# Substitutions in a minibinder against a bacterial Fe2OG dioxygenase domain protein

A binder at this site has to cover greasy and charged side chains that lie close together, without burying a charge that has no partner. The target is a bacterial Fe2OG dioxygenase domain-containing protein, and the binder is an 89-residue helical miniprotein. All structures and binding effects here come from computer modelling, not measurement.

Target sequence: MATDPNEPLEGMTYFRDFVNESDEITLLNTIDRQPWCADMRRRVQHYGYRYEYKSRATRPDAYLGPLPTWLEEWTRLLLQGKHFPVAPDQAIVNEYSPGQGIAPHVDCVSCFSDTVASLSLGSSCVMSFKNIVTSQERPWFIERRSLLVLTGKARFDWKHAIAPRRSDLVNGQRVLRGRRVSLTFRKMI

Starting binder: MSDLLDAVASILADLIAEGAESIPYEEGMRRLADALGGDSPEMRAFLEETKDSEGRVNVQRMRRAALKVAKRQGYSADEFFELLDRAQQ

Predicted structure:
């Protein structure tokens, strides 16, 4: 039943309490003032470069311009805190309503550098990791206001997914999902 | 930049070198008071923004809180991050 392992995957770093409640509110308000792209079941916002979820790739003509100031400042914070070795230049905002998820995947190997960082806002969820070779599955409970950083094996050897459910079983208790918003930061190759 | 921002930049550089992700609240108070030459309401208000769910000073929240202070004082984000870079040298 425990969905959070005691040990993170090799290459996974998890920062609980990365942002405070005030910053979470400010980020969500800022995000909600931006246009949403609704070309798939869940809503997304693309920054820096458009990412094609259906093909899980970017195209050479995908450039959207520099990140807006509010996002660029967060990339500088990630760089200064050594959560990214260079400032990321691409971001995507994903909105997950209860019952929505994302299919198992590895973020595009030919599109993005070795580091992927995801800031979670609004609601918790369980993310599952499935090893590409052994099929071993590992759940990880993603708390609101946390930063998840994937490098090395966690970035390349495991598919990650969010099941399309309305609740998760965490330490023997059913936790209802609310509206979750993630900011996923990457560096284009 | 202000005395507070200079002190915070120095403390952040030390904490990064120590590999610390958080420190006890009392230790954050002590380090900041030592750097500033005393306690103040401004110092205490700043540290309140840095507390995590366990009541500890969180280093990532400290960095974010310092950026917000710099912007309220009229400094650009570039000026703030340059301060942090210099403190880490």
């Amino acid at each position: 039943m425990a969905t959070d392992p005691n040990e993170p995957l090799e290459g996974m770093t998890y920062f609980r309490d990365f942002v405070n409640e005030s910053d979470e509110i400010t980020l969500l308000n800022t995000i909600d003032r931006q246009p949403w792209c609704a070309d798939m079941r869940r809503r997304v916002q693309h920054y820096g470069y458009r990412y094609e979820y259906k093909s899980r790739a970017t195209r050479p003509d995908a450039y959207l311009g520099p990140l807006p100031t509010w996002l660029e400042e967060w990339t500088r914070l990630l760089l200064q805190g050594k959560h990214f070795p260079v400032a990321p230049d691409q971001a995507i905002v994903n909105e997950y309503s209860p019952g929505q998820g994302i299919a198992p995947h590895v973020d595009c190997v030919s599109c993005f550098s070795d580091t992927v960082a995801s800031l979670s806002l609004g609601s918790s969820c369980v993310m599952s990791f499935k090893n590409i070779v052994t099929s071993q599955e590992r759940p990880w409970f993603i708390e609101r206001r946390s930063l998840l950083v994937l490098t090395g094996k966690a970035r390349f050897d495991w598919k990650h997914a969010i099941a399309p459910r309305r609740s998760d079983l965490v330490n023997g208790q059913r936790v209802l999902r609310g509206r979750r918003v993630s900011l996923t930061f990457r560096k284009m190759i | 930049m202000s005395d507070l921002l200079d002190a915070v930049a120095s403390i952040l550089a030390d904490l990064i070198a120590e590999g610390a992700e958080s420190i006890p609240y009392e230790e954050g108070m002590r380090r900041l008071a030592d750097a500033l030459g005393g306690d103040s309401p401004e110092m205490r208000a700043f540290l309140e923004e840095t507390k995590d769910s366990e009541g500890r000073v969180n280093v990532q929240r400290m960095r974010r809180a310092a950026l917000k202070v710099a912007k309220r004082q009229g400094y650009s984000a570039d000026e703030f991050f340059e301060l942090l870079d210099r403190a880490q040298q």

Substitutions are always in the binder, and each trial is built on and compared with the running best, initially the starting design.

## Trial 1: Arg63Met

Arg63, on binder helix 4, lies against target Leu77 and Gln80. Arg63Met scores above the starting design and becomes the running best. Methionine keeps the same partners, probably supplying similar flexible packing without holding a charge beside a leucine.

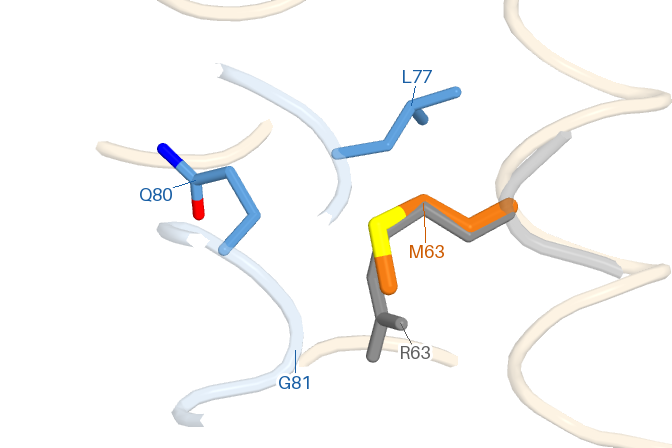
Arg63Met with target Leu77, Gln80 and Gly81; in close-ups the old side chain is gray, the new one orange and target residues blue. Only one of the repeated predictions is pictured each time, with dashes for its possible hydrogen bonds; the discussion ignores those that don't recur across predictions.

## Trial 2: Phe81Val

Phe81, on helix 5, rests on target Arg76, Leu77 and Gln80. Phe81Val is predicted to be very harmful and is dropped. The model finds no reliable binding arrangement, perhaps because valine cannot span the surface that the ring covers.

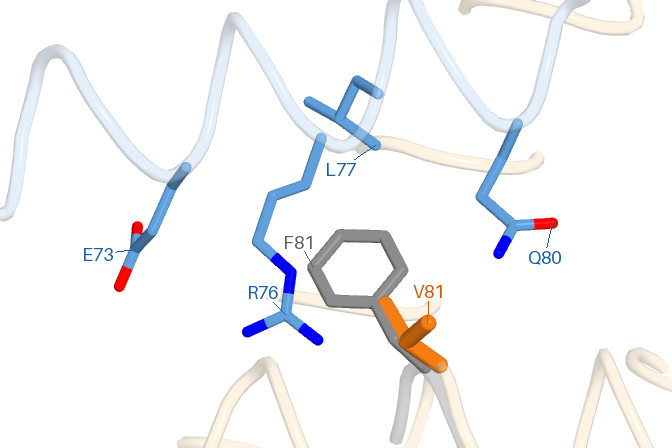
Phe81Val, overlaid on the earlier design's pose, with target Glu73, Arg76, Leu77 and Gln80.

## Trial 3: Asn58Asp and Met63Leu

Loop residue Asn58 grazes target Arg16 and Asp17, while Met63 covers target Leu77 and Gln80. The pair scores far below the running best. Asp58 has no stable partner, Leu63 reaches only Gln80, and binder Glu21 and Glu49 lose their contacts. Either the shorter reach at 63 or a new negative charge near target Asp17 could be responsible.

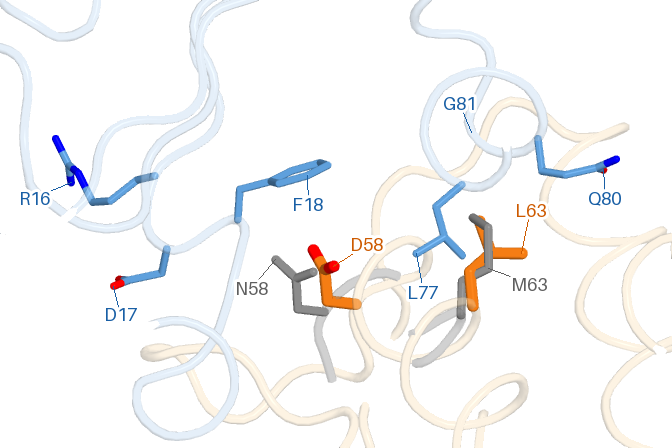
Asn58Asp and Met63Leu with target Arg16, Asp17, Phe18, Leu77 and Gln80.

## Trial 4: Gln60Tyr

Gln60, on helix 4, sits against target Phe18 and His83 and hydrogen-bonds to the latter. Gln60Tyr is expected to reduce affinity sharply. Tyrosine additionally reaches target Phe15 and Gly81, but the hydrogen bond goes and binder Asp52 and Ser53 lose contacts with target Asp17. The rigid ring may shift the binder out of position.

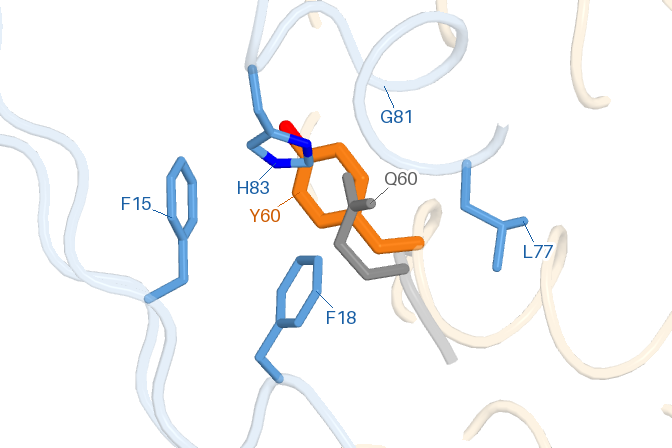
Gln60Tyr with target Phe15, Phe18, Gly81 and His83.

## Trial 5: Glu49Ala and Asp78Phe

The backbone of Glu49, on helix 3, hydrogen-bonds to target Asn20, and Asp78, on helix 5, forms a salt bridge with target Arg76. Together the substitutions are expected to hurt badly. No dependable pose emerges, so contacts cannot show which is at fault.

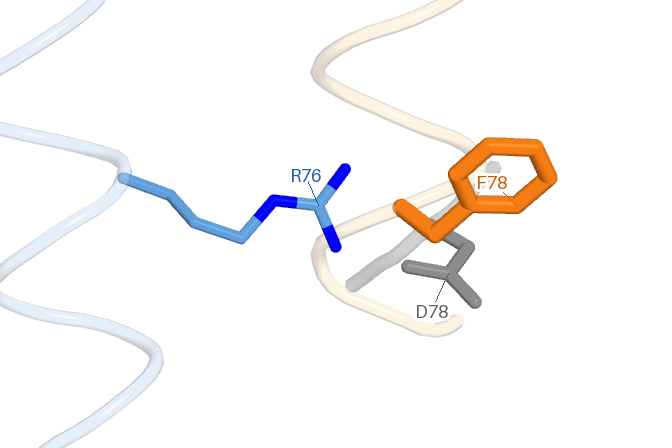
Asp78Phe, overlaid on the earlier design's pose, with target Arg76.

## Trial 6: Glu21Gln and Arg61His

Loop residue Glu21 leans on target Phe15. Arg61, on helix 4, hydrogen-bonds to the backbone of target Asp17 and Val19 and pairs with Asp17's charge, but also lies near the positive target Arg145. The pair is expected to enhance affinity and is carried forward.

Gln21 stays on Phe15. His61 bonds to the backbone of Asp17 and Asn20 and packs against Val19 and Asn20. Binder Asn58 gains a bond to Asp17's backbone, and binder Arg64 a salt bridge to target Glu73. Relief of repulsion from Arg145 may contribute, though neither substitution is tested alone.

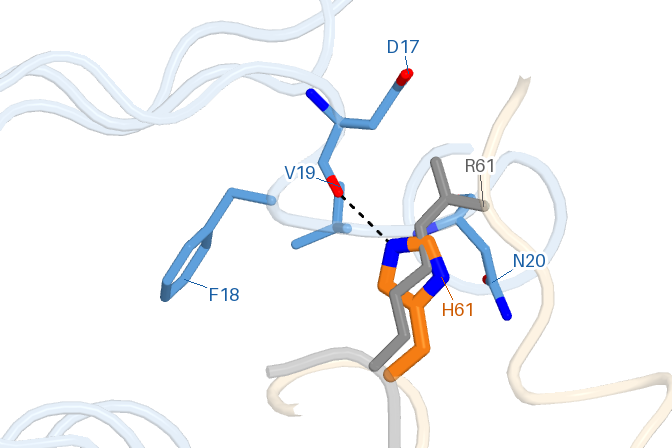
Arg61His with target Asp17, Phe18, Val19 and Asn20.

## Trial 7: Gln60Trp and Phe81Glu

Gln60 touches target Phe18 and bonds to His83; Phe81 covers target Arg76, Leu77 and Gln80. This variant scores far below the running best. Trp60 spreads over the same residues as tyrosine, while Glu81 forms a salt bridge with Arg76 but leaves Leu77. Excess bulk at 60 and lost nonpolar cover at 81 are both plausible causes.

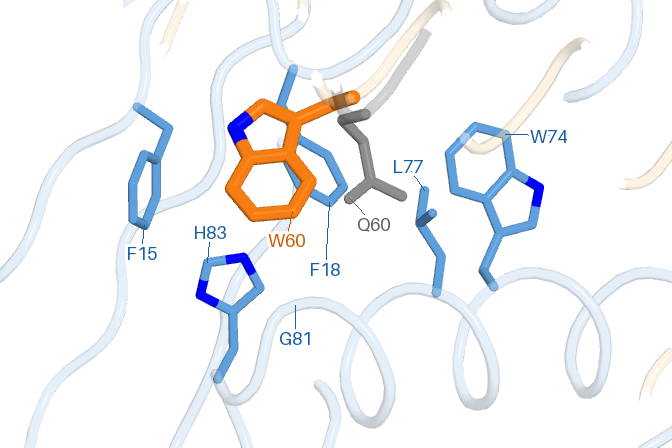
Gln60Trp with target Phe15, Phe18, Gly81 and His83.

## Trial 8: Arg64Gln and Phe81His

Arg64, on helix 4, packs against target Trp74 and Leu77 and forms salt bridges with Asp23 and Glu73. Phe81 also contacts Leu77. A large loss of affinity is predicted for the pair. Gln64 keeps Trp74 and bonds to target Phe18's backbone but has no salt bridges, and His81 rests on target Arg76. Neither touches Leu77, which may explain part of the loss.

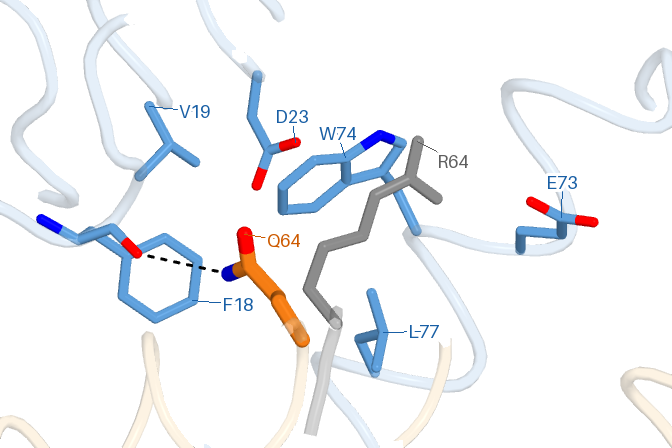
Arg64Gln with target Phe18, Asp23, Glu73, Trp74 and Leu77.

## Trial 9: Arg64Lys

Arg64 again starts out bridging target Asp23 and Glu73 beside Trp74 and Leu77. Arg64Lys is predicted to be harmless but no better, so arginine stays. Lysine packs against Asp23 and Trp74 without the salt bridges, suggesting that a long, positive side chain is sufficient here.

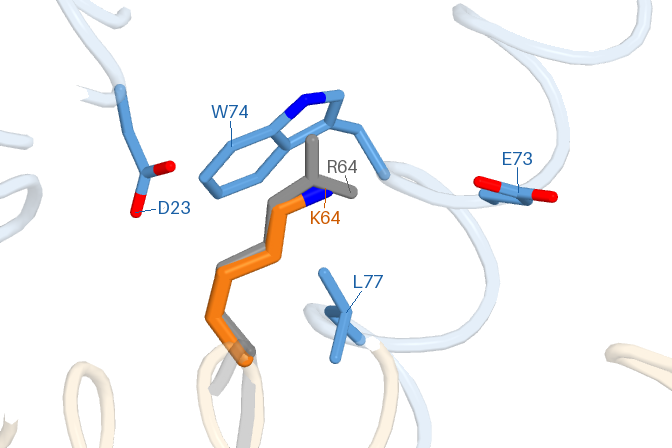
Arg64Lys with target Asp23, Glu73, Trp74 and Leu77.

## Trial 10: Leu67Arg

Leu67, on helix 4, now lies against target Glu73. Leu67Arg is expected to hurt. The arginine forms a salt bridge with Glu73, but binder Arg64 and Lys71 lose theirs, so the added charge seems to compete for an acid that is already paired.

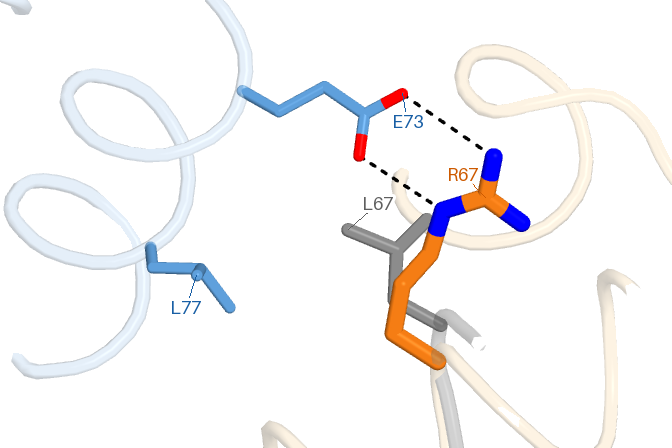
Leu67Arg with target Glu73 and Leu77.

## Trial 11: Glu49Asp and Ser53Leu

Glu49 bonds through its backbone to target Asn20 and sits near the like-charged Asp23. Loop residue Ser53 hydrogen-bonds to target Asp17. The pair scores about level with the running best and is not kept. Asp49 only brushes Asn20, while Leu53 packs against Asp17 and bonds to it through the backbone. Both positions may be tolerant, or their effects may cancel.

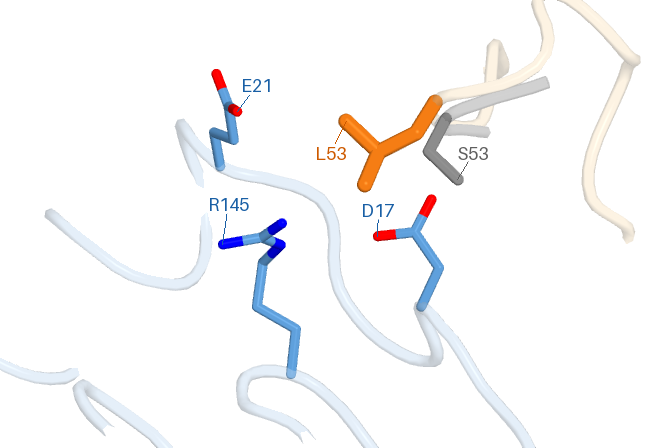
Ser53Leu with target Asp17, Glu21 and Arg145.

## Trial 12: Gln60Met and Asp85Ser

Gln60 contacts target Phe18 and His83, and Asp85, on helix 5, hydrogen-bonds to target Gln80. The combination is predicted to be helpful and becomes the running best. Met60 gives up His83 but packs against both Phe18 and Leu77, Ser85 keeps the Gln80 bond, and binder Ile16 gains target Gly81. A flexible nonpolar chain plausibly fits where rings do not, although Ser85 may share the credit.

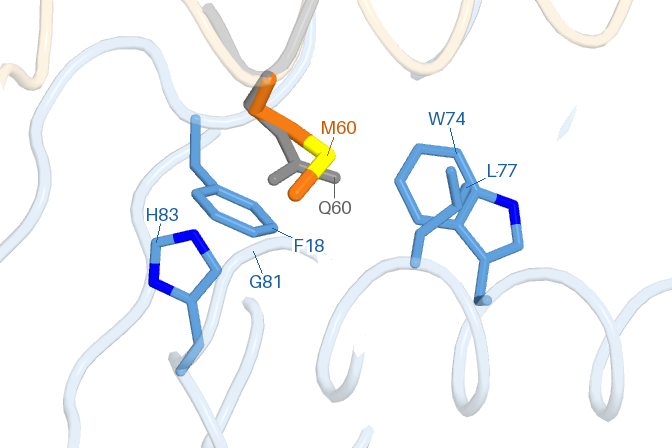
Gln60Met with target Phe18, Trp74, Leu77 and His83.

## Trial 13: Asp78Gly

Asp78 pairs with target Arg76. Asp78Gly is expected to leave affinity about the same and is not adopted. Glycine makes no lasting contact, so the salt bridge appears to add little, as is common for ion pairs exposed to water.

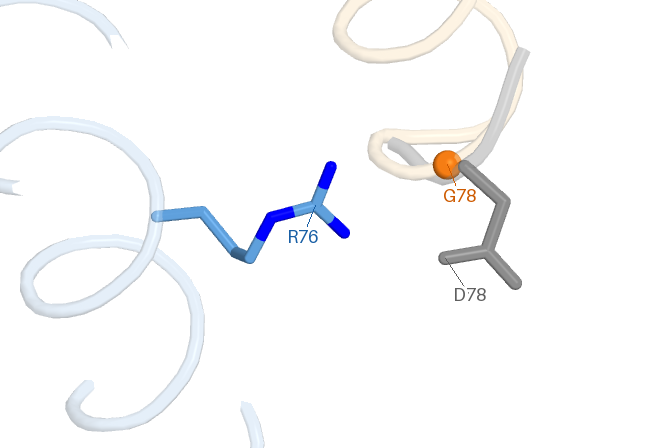
Asp78Gly with target Arg76.

## Trial 14: Asn58Ala

Asn58 now hydrogen-bonds to the backbone of target Asp17. With Asn58Ala the design scores much as before, and asparagine stays. Alanine has no persistent partner, which suggests that this bond is dispensable and that the drop in trial 3 involves more than losing asparagine.

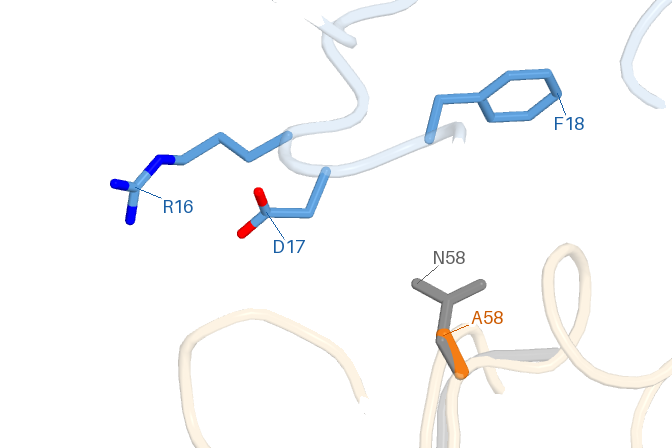
Asn58Ala with target Arg16, Asp17 and Phe18.

## Trial 15: Ser53Thr and Phe81Ser

Ser53 bonds to target Asp17, and Phe81 lies across target Arg76, Leu77 and Gln80. These substitutions are expected to reduce affinity. Thr53 keeps the bond and adds packing, whereas Ser81 only skims Arg76 and Gln80, making the missing ring the likelier cause. The contacts do not explain why this loss is milder than with valine.

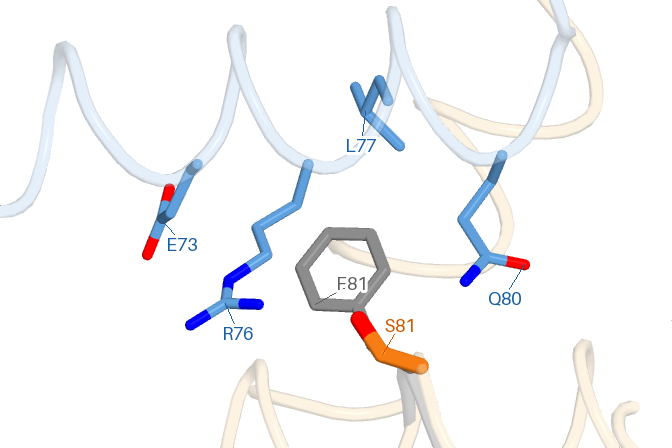
Phe81Ser with target Glu73, Arg76, Leu77 and Gln80.

## Trial 16: Leu67Val and Lys71Glu

Both helix 4 residues meet target Glu73, Leu67 by packing and Lys71 by a salt bridge. The variant scores below the running best. Val67 makes no consistent contact, and Glu71 places a negative charge beside Glu73. Lost packing, repulsion or both could account for this.

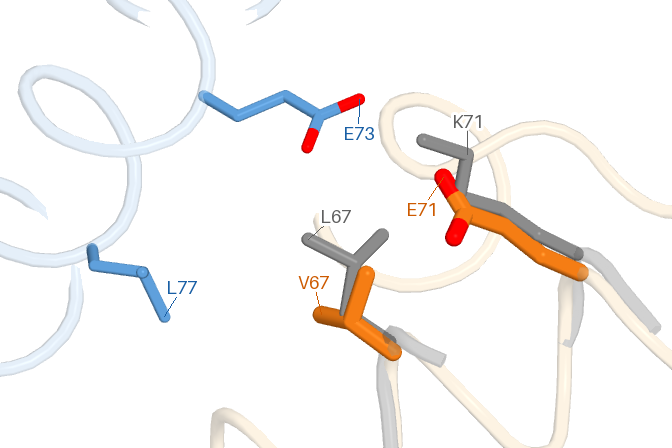
Leu67Val and Lys71Glu with target Glu73 and Leu77.

## Trial 17: Gln21Glu and Met63Ile

Gln21 rests on target Phe15, and Met63 on target Leu77 and Gln80. The pair is predicted to be harmful. Glu21 still touches Phe15, but Ile63 holds only Leu77, and binder Ile16 loses target Gly81. Like leucine, isoleucine seems too short to reach both of methionine's partners, though the restored charge at 21 may also matter.

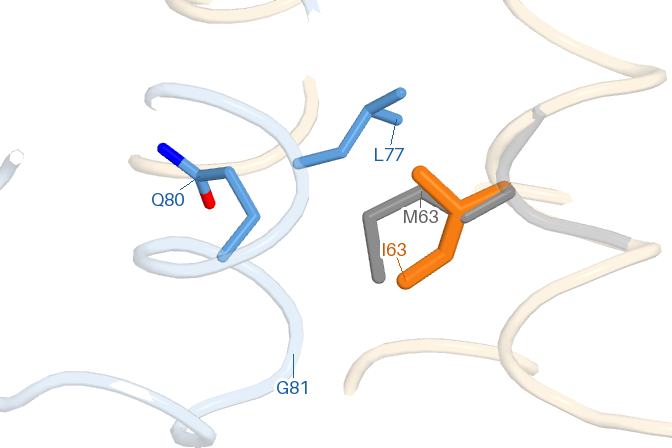
Met63Ile with target Leu77, Gln80 and Gly81.

## Trial 18: Asp78Glu

Asp78 still forms its salt bridge with target Arg76. Asp78Glu is predicted to be neutral, and aspartate stays. Glutamate makes the same bridge, consistent with a position where side-chain length matters little.

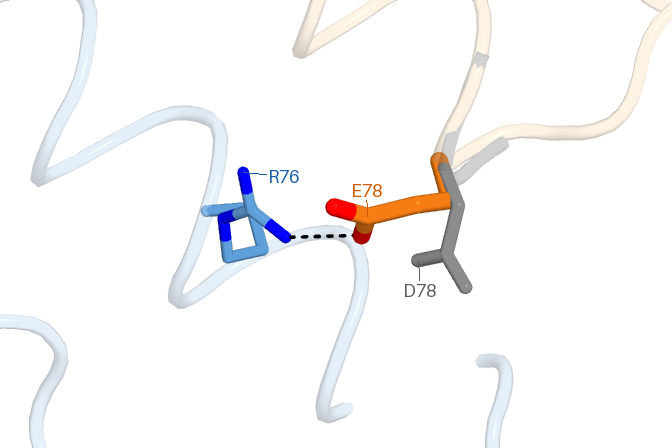
Asp78Glu with target Arg76.

## The resulting design

The overall best is the design from trial 12, carrying Glu21Gln, Gln60Met, Arg61His, Arg63Met and Asp85Ser. It scores far above the starting design, with a confidently modelled interface.

Final binder: MSDLLDAVASILADLIAEGAQSIPYEEGMRRLADALGGDSPEMRAFLEETKDSEGRVNVMHMMRAALKVAKRQGYSADEFFELLSRAQQ

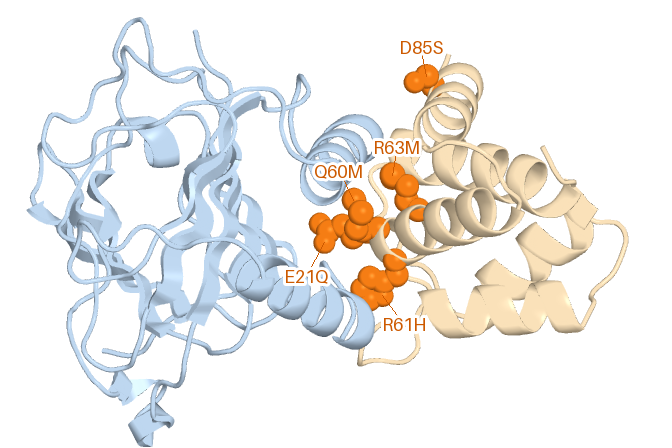
The whole final complex, with the target pale blue, the binder pale orange and side chains that differ from the start as orange spheres.

## What this target wants from a binder

The predictions favor nonpolar cover over target Leu77 and its neighbours Phe18 and Gln80, supplied by binder Phe81 and flexible methionines at 60 and 63. The evidence is most direct for 63 and 81, where single substitutions isolate the effect.

Around this patch, they favor His61 against the target backbone at Asp17 and Asn20, tested together with a neutral Gln21. Target Asp23 and Glu73 suit arginine or lysine at binder 64, with Leu67 and Lys71 alongside. Binder positions 58 and 78 can give up their polar contacts at little predicted cost.

The predictions argue against aromatic rings at 60, small or polar residues at 81 and another positive charge at 67. Branched side chains at 63 and an acid at 71 also look unfavorable, though these appear only in paired substitutions.